# Recognizing an acidic surface on a PRC-barrel protein

A surface of carboxylates, exposed backbone and small hydrophobic side chains poses a problem for a binder: its polar groups are already well served by water, and a partner must repay the cost of displacing it. The target here, a PRC-barrel domain containing protein from Halobacteria, presents such a surface.

Target sequence: MAATLTDDEVGKTVVDAEQKELGIVAKVDGGRAYVDPNPSVAEHVMAAVGWEGEDEEDYLVTEDMIASVGDEIVLQGDL

Starting design, a helical minibinder of 76 residues: SHYRKALFMRLARENVKEAVNVLDELIREPGAVSNLDLIDFYDAAAAQAAIEKKPKDRRLYGHIMRKISRKLAKRQ

Predicted starting complex, target first:
Amino acid sequence: MAATLTDDEVGKTVVDAEQKELGIVAKVDGGRAYVDPNPSVAEHVMAAVGWEGEDEEDYLVTEDMIASVGDEIVLQGDL
Amino acid sequence: SHYRKALFMRLARENVKEAVNVLDELIREPGAVSNLDLIDFYDAAAAQAAIEKKPKDRRLYGHIMRKISRKLAKRQ
């Protein structure tokens, strides 16, 4: 089933396929989740998920990056 | 901006999702909030985080605090 992002996702933790916590969903708009990454996320992980170079406001996750939506947002493992 | 500052302070207690939206607007507009305003906003978010039982809302207060901290650091 394709992932669908709604306001219910706001405040959920975002994890990678190995359950590493990457950040939290700060806002959802237009099928995109705006993610506040955890301060401890290494720079190379940020680059791998495409979050490099953005300002401090927003890091975007689109529905095609998501493996599942439940209590947590799980990103696909090839990030 | 006086109205929007008061709106943020009320929303921090009542609707943290909307408080995030209002903060984003205030921070993006040059001159809309002073450093003293941001410190007040940070303290309000911290107070709410300390008593908030819903994990999702508590994480959003943490987001507010981090966003304010980053903004203050840029002004230094």

All structures and outcomes are computed rather than measured, with the effect of each replacement inferred from a modelled interface.

At the outset, the binder's helix 4 runs from target D8 and G11, past I24 and A26, to D36 and E56. Helix 2 meets target D7, V10 and K27. Each step alters the parent, meaning the best binder design so far.

## 1. K17->Y + R59->K

If the binder undergoes K17->Y + R59->K, its complex is predicted to form far less readily. In the parent, K17 of helix 2 hydrogen-bonds to the backbone of target D7 and rests on V10, while R59 of helix 4 bonds to the backbone of target G11 and rests on I24. The variant cannot be placed reliably, so neither replacement can be singled out.

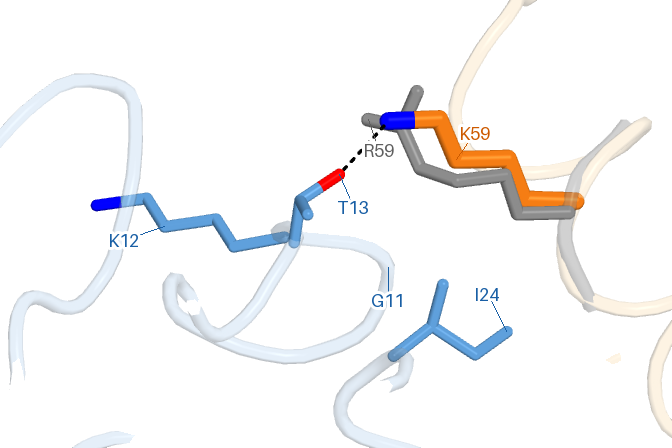
R59->K beside target G11, K12, T13 and I24, with the old side chain gray, the new one orange and target residues blue. Each close-up shows one of several predicted models, with close polar atoms joined by dashes; the text follows the consensus of the predictions, so the two can differ.

## 2. Q48->R

Predicted binding with Q48->R holds about level. Neither side chain at this helix 3 position keeps a contact with the target, so the added charge seems to find no partner. The starting design remains the parent.

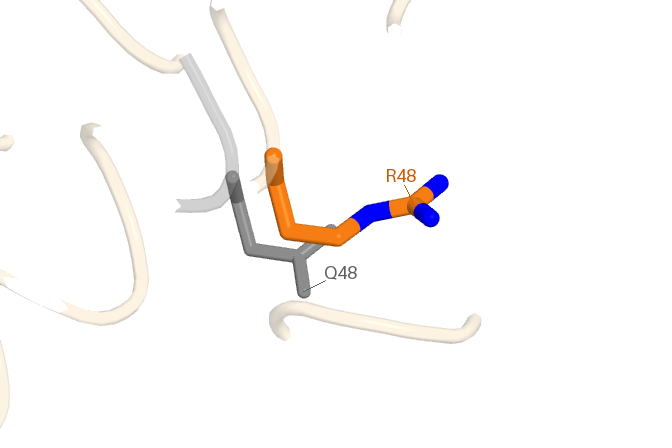
Q48->R, with no target residue near enough to draw.

## 3. R28->S + K67->T + R70->Y

When R28->S + K67->T + R70->Y is introduced, modelled binding declines steeply. Binder R28 has no lasting contact and K67 only grazes target E57, but R70 forms a salt bridge with target D36 and a hydrogen bond to the E56 backbone. Losing that charge is a plausible cause, though the variant has no dependable pose to inspect.

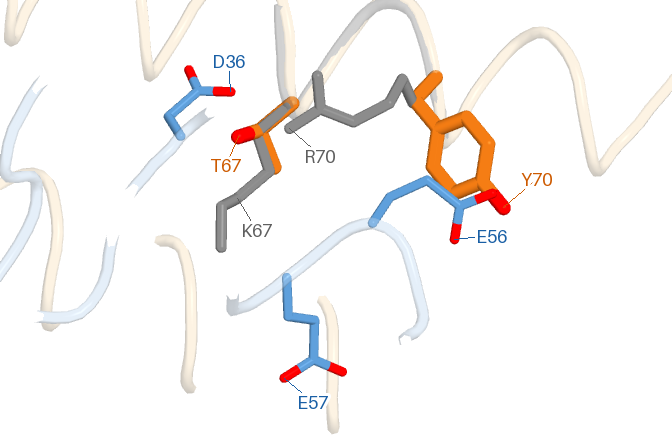
R70->Y and K67->T, laid onto the parent's pose, near target D36, E56 and E57.

## 4. R59->N

With R59->N, the complex is expected to form more readily. Asparagine keeps the hydrogen bond to the target's G11 backbone and the contact with I24. Binder H63 now also meets target I24, and R66 meets target P39, while binder D24 loses its salt bridge to target K27. A short amide may do arginine's job here with less flexibility to surrender. This variant becomes the parent.

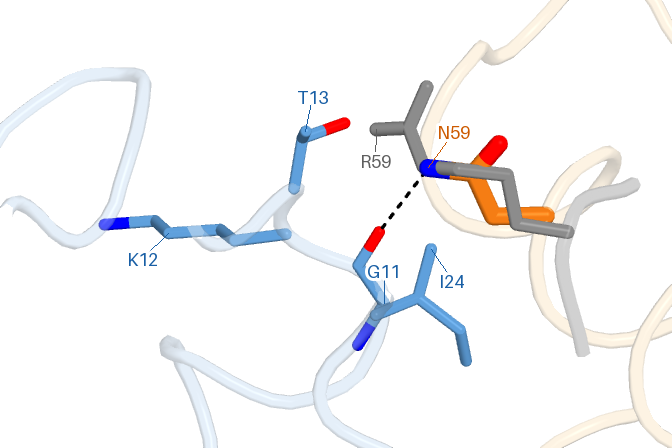
R59->N beside target G11, K12, T13 and I24.

## 5. K17->T + N21->A

Computed binding with K17->T + N21->A worsens. Threonine loses the bond to target D7 and scarcely reaches V10, while alanine gives up a glancing contact with target K27. Reduced cover of V10 may matter, but these helix 2 replacements are not tested separately.

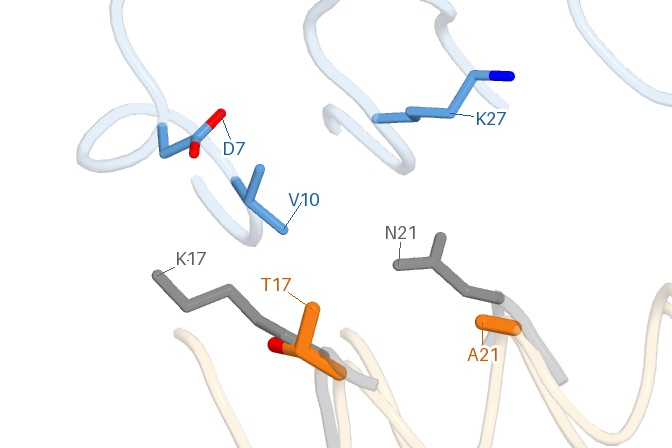
K17->T and N21->A near target D7, V10 and K27.

## 6. L60->F + K71->R + K74->R

When L60->F + K71->R + K74->R enters the parent, predicted binding falls sharply, and no reliable pose emerges. Binder L60 lies against target V10 and G11, whereas K71 has no regular partner and K74 merely brushes target D55. The aromatic ring may fit poorly in leucine's place, although its effect is not isolated.

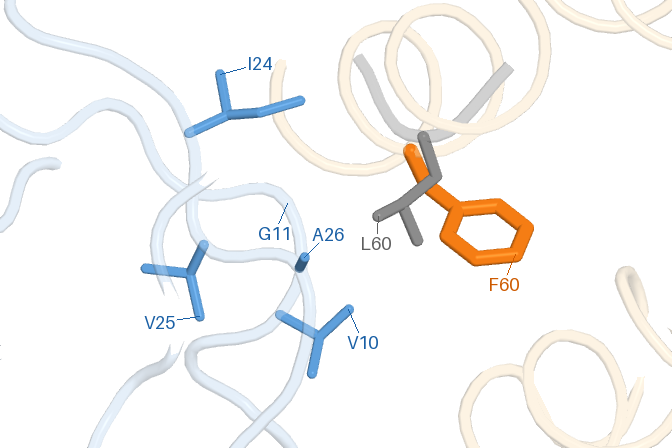
L60->F among target V10, G11, I24, V25 and A26.

## 7. K17->I + K56->Q + R66->A

If the binder takes K17->I + K56->Q + R66->A, the complex is predicted to form less readily. Isoleucine keeps target V10 but loses D7. In helix 4, Q56 hydrogen-bonds to the backbone of target D8 and V10, without lysine's salt bridge to D8. A66 forfeits the salt bridge to target D36 and the contact with P39. Weaker charge pairing is a reasonable explanation.

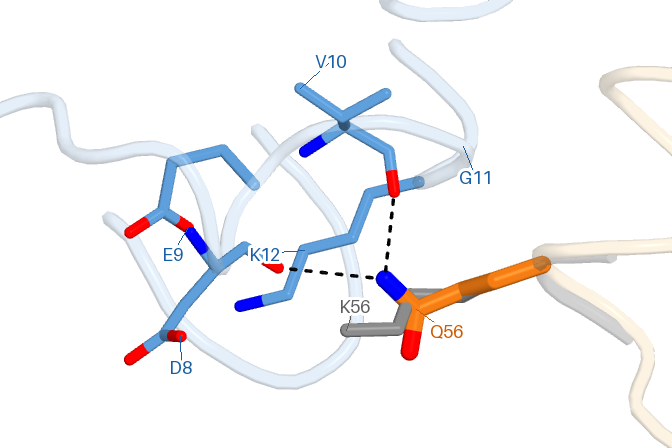
K56->Q beside target D8 through K12.

## 8. K17->R + A50->E + G62->E

Modelled binding with K17->R + A50->E + G62->E improves. R17 rests on target V10 without bonding to D7, so that bond appears dispensable. E50, in helix 3, stays out of the interface. E62 lies against target I24, presumably using methylene groups that glycine lacks.

Binder R66 also trades its contact with target P39 for hydrogen bonds to N38 and the backbone of D36 and P37, while binder H63 leaves target I24. The added packing and hydrogen bonding may both help. All three replacements are carried forward.

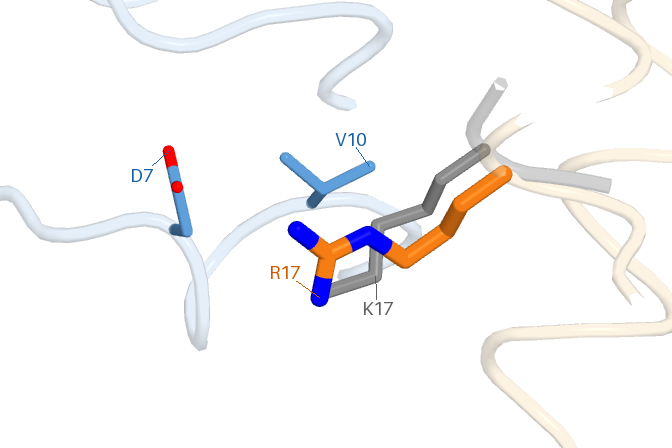
K17->R near target D7 and V10.

## 9. R28->K + L36->K

When R28->K + L36->K is introduced, predicted binding improves. These positions, in helices 2 and 3, hold no target contact before or after, yet binder K67 and R70 gain salt bridges to target E56. The contacts do not reveal how the replacements bring this about. The variant becomes the parent.

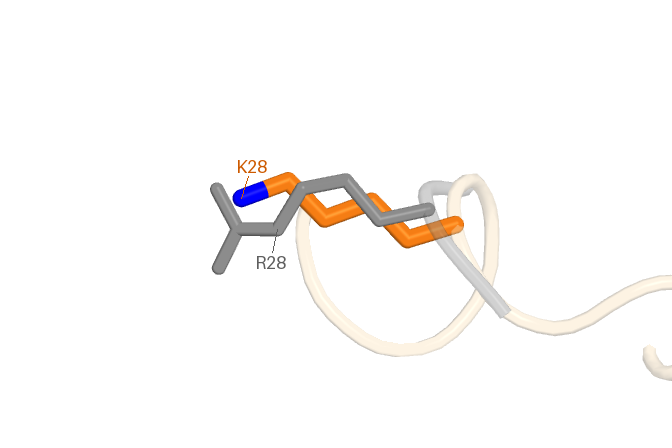
R28->K, with no target residue close enough to show.

## 10. R17->K + N59->R + E62->G

With R17->K + N59->R + E62->G, the complex is expected to form much less readily. These reversions restore the bond from K17 to target D7, but remove a hydrogen bond that the parent's N59 makes to target T13, along with E62's contact with target I24. Binder R66 also lets go of target N38 and the D36 backbone. The recovered bond apparently cannot offset the losses along helix 4.

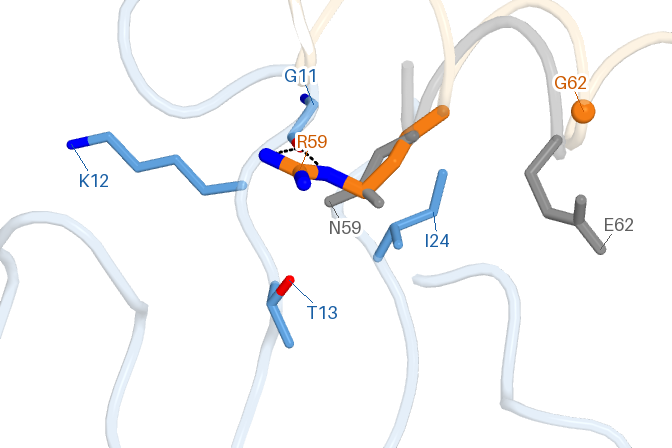
N59->R and E62->G beside target G11, K12, T13 and I24.

## 11. L60->V

Computed binding with L60->V worsens greatly. Valine still meets target V10 but no longer reaches G11. Binder K67 and R70 lose their salt bridges to target E56, and new links from R17 to the target's V10 backbone and from K74 to target E57 do not compensate. This lone replacement isolates position 60: leucine's extra reach probably seats the helix against the target loop, where glycine allows a close approach.

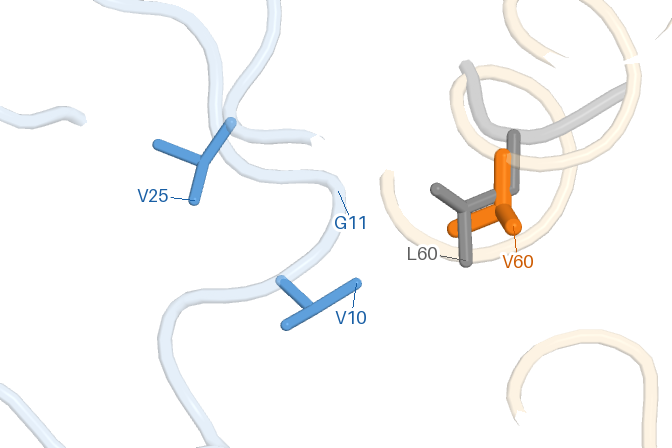
L60->V near target V10, G11 and V25.

## 12. K56->Q + R66->Y

When the parent receives K56->Q + R66->Y, predicted binding drops steeply, leaving the pose uncertain. Neutral side chains cannot reproduce the salt bridges from K56 to target D8 and from R66 to target D36. Tyrosine also lacks the array of hydrogen-bond donors that arginine offers, which may compound the loss.

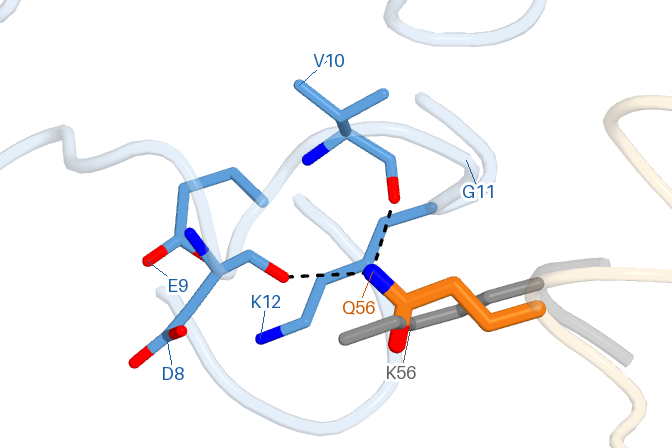
K56->Q alongside target D8 through K12.

## 13. R66->A + R70->N

If the binder undergoes R66->A + R70->N, its complex is predicted to form far less readily. Both new residues settle against target P39, and the arginines' salt bridges to target D36 and E56 vanish. The binder shifts, drawing N59 and E62 off target I24 and bringing its own D24 near target D36, a like charge. The arginines together appear to hold the helix in register.

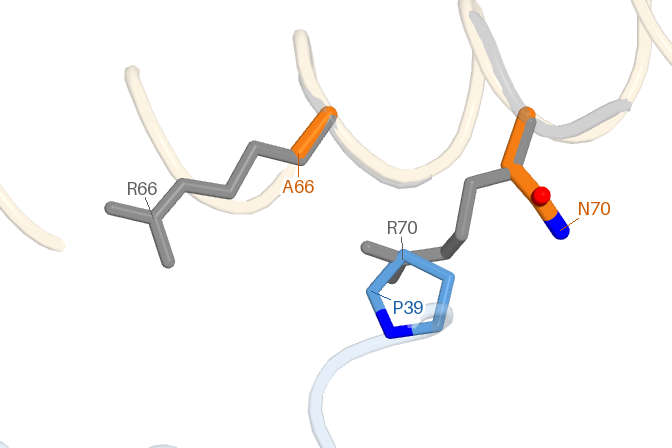
R66->A and R70->N near target P39, with the parent laid onto the variant's pose.

## 14. P55->H

Modelled binding with P55->H worsens. Proline, in helix 4, only skims target G11, whereas histidine hydrogen-bonds to target T13. Farther along, however, binder K67 and R70 lose their salt bridges to target E56. A local gain seems to be paid for at the other end of the helix.

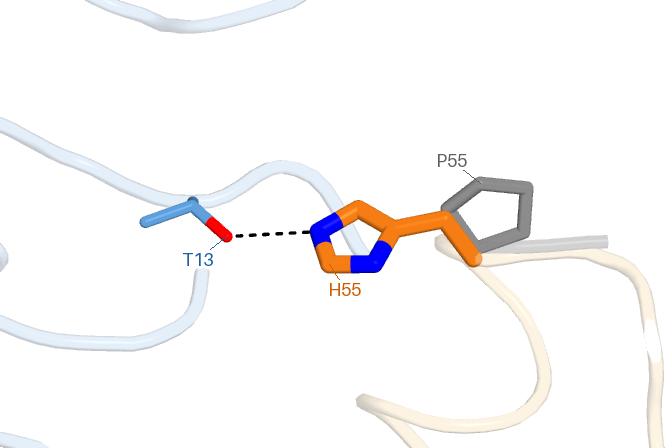
P55->H beside target T13.

## 15. K67->Y + R70->S

When K67->Y + R70->S is introduced, predicted binding declines sharply. Salt bridges to target E56 and D36 give way to contact with P39, only faint for tyrosine. The binder moves, bringing its V16 onto target I24 and A26, while K56 loses its salt bridge to target D8. Positive charge at this end of helix 4 again seems to orient the whole interface.

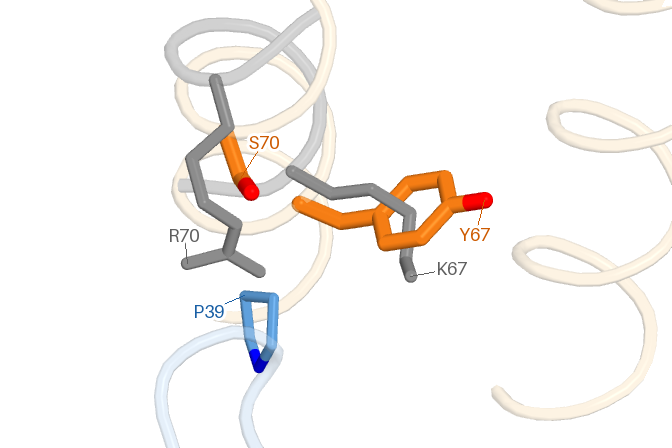
R70->S and K67->Y near target P39, with the parent laid onto the variant's pose.

## 16. L60->N + H63->S + R70->K

With L60->N + H63->S + R70->K, the complex is expected to form much less readily, and no trustworthy pose results. Asparagine puts a polar amide where leucine covers target V10 and G11. Serine may be too short to replace H63, which lies against target A26 and hydrogen-bonds to D36. Lysine keeps the charge at position 70 but changes its shape. Any of these could contribute.

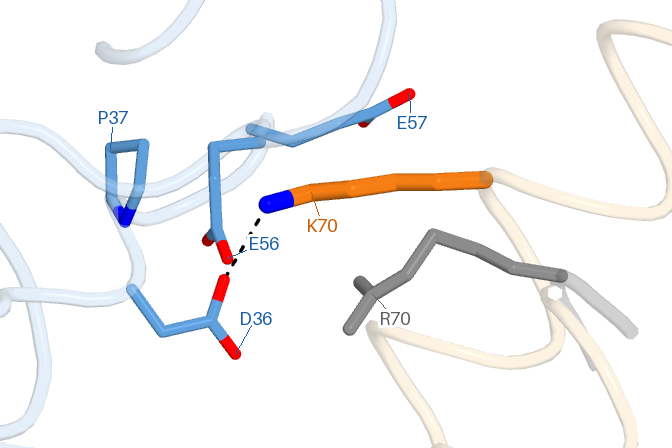
R70->K near target D36, P37, E56 and E57.

## 17. L7->S + K56->R + N59->R

Computed binding with L7->S + K56->R + N59->R worsens greatly. The arginines put bulkier groups near target D8, G11 and T13, and one undoes step 4. Binder L7, in helix 1, makes no lasting target contact but might support the fold. Without a reliable pose, these explanations remain conjecture.

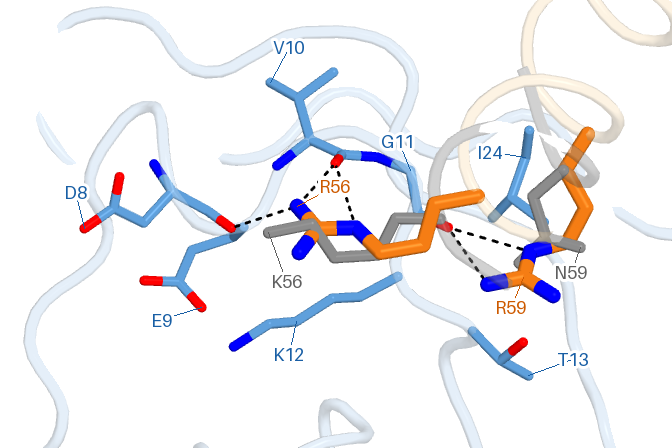
K56->R and N59->R beside target D8 through T13 and I24.

## 18. L60->R + R66->H

When L60->R + R66->H enters the parent, predicted binding falls steeply, and the binder finds no clear placement. Arginine brings charge to the nonpolar contact at target V10. Histidine, shorter and mostly neutral, is unlikely to sustain R66's bonds to target D36, P37 and N38. Either or both could be responsible.

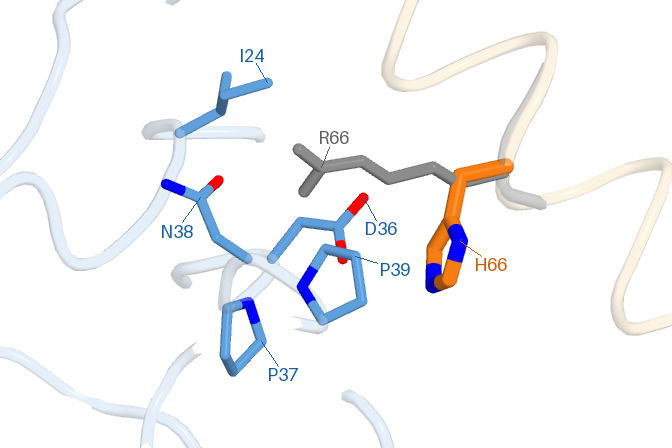
R66->H, laid onto the parent's pose, near target I24 and D36 through P39.

## 19. K56->R + K67->R + R70->K

If the binder takes K56->R + K67->R + R70->K, the complex is predicted to form far less readily, although every charge is conserved. R56 bonds to the target backbone but makes no salt bridge to D8. R67 pairs with target E57 instead of E56, and K70 keeps target D36 but loses E56. Binder E62 also leaves target I24. The reach and shape of each cation appear to matter alongside its charge.

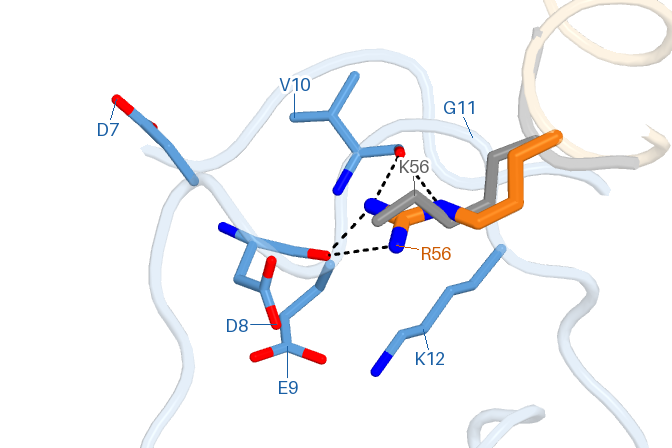
K56->R beside target D7 through K12.

## 20. The resulting design and what the target wants

The best design is that of step 9, which carries K17->R + R28->K + L36->K + A50->E + R59->N + G62->E. It is predicted to bind far better than the starting design, and its interface is modelled with confidence.

Final sequence: SHYRKALFMRLARENVREAVNVLDELIKEPGAVSNKDLIDFYDAAAAQAEIEKKPKDRNLYEHIMRKISRKLAKRQ

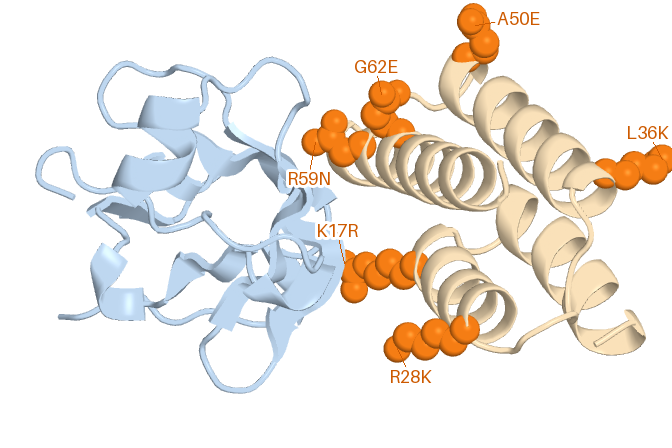
The final complex, with the target pale blue, the binder pale orange and side chains that differ from the start as orange spheres.

The predictions favor an interface carried by helix 4, with a closely fitted center between positively charged ends. At the center, single replacements support a short amide at position 59, bonding to target G11 and T13, and leucine at 60, covering target V10 and G11. Less directly supported are E62 against target I24, H63 against target A26 and D36, and the long R17 side chain reaching target V10 from helix 2.

At one end, binder K56 pairs with target D8. At the other, binder R66, K67 and R70 engage target D36, its neighboring loop and E56, although the evidence for all these cations comes from combined replacements. The predictions disfavor neutralizing them, treating lysine and arginine as interchangeable, changing the size or polarity of L60, returning arginine to position 59, or placing histidine at 55.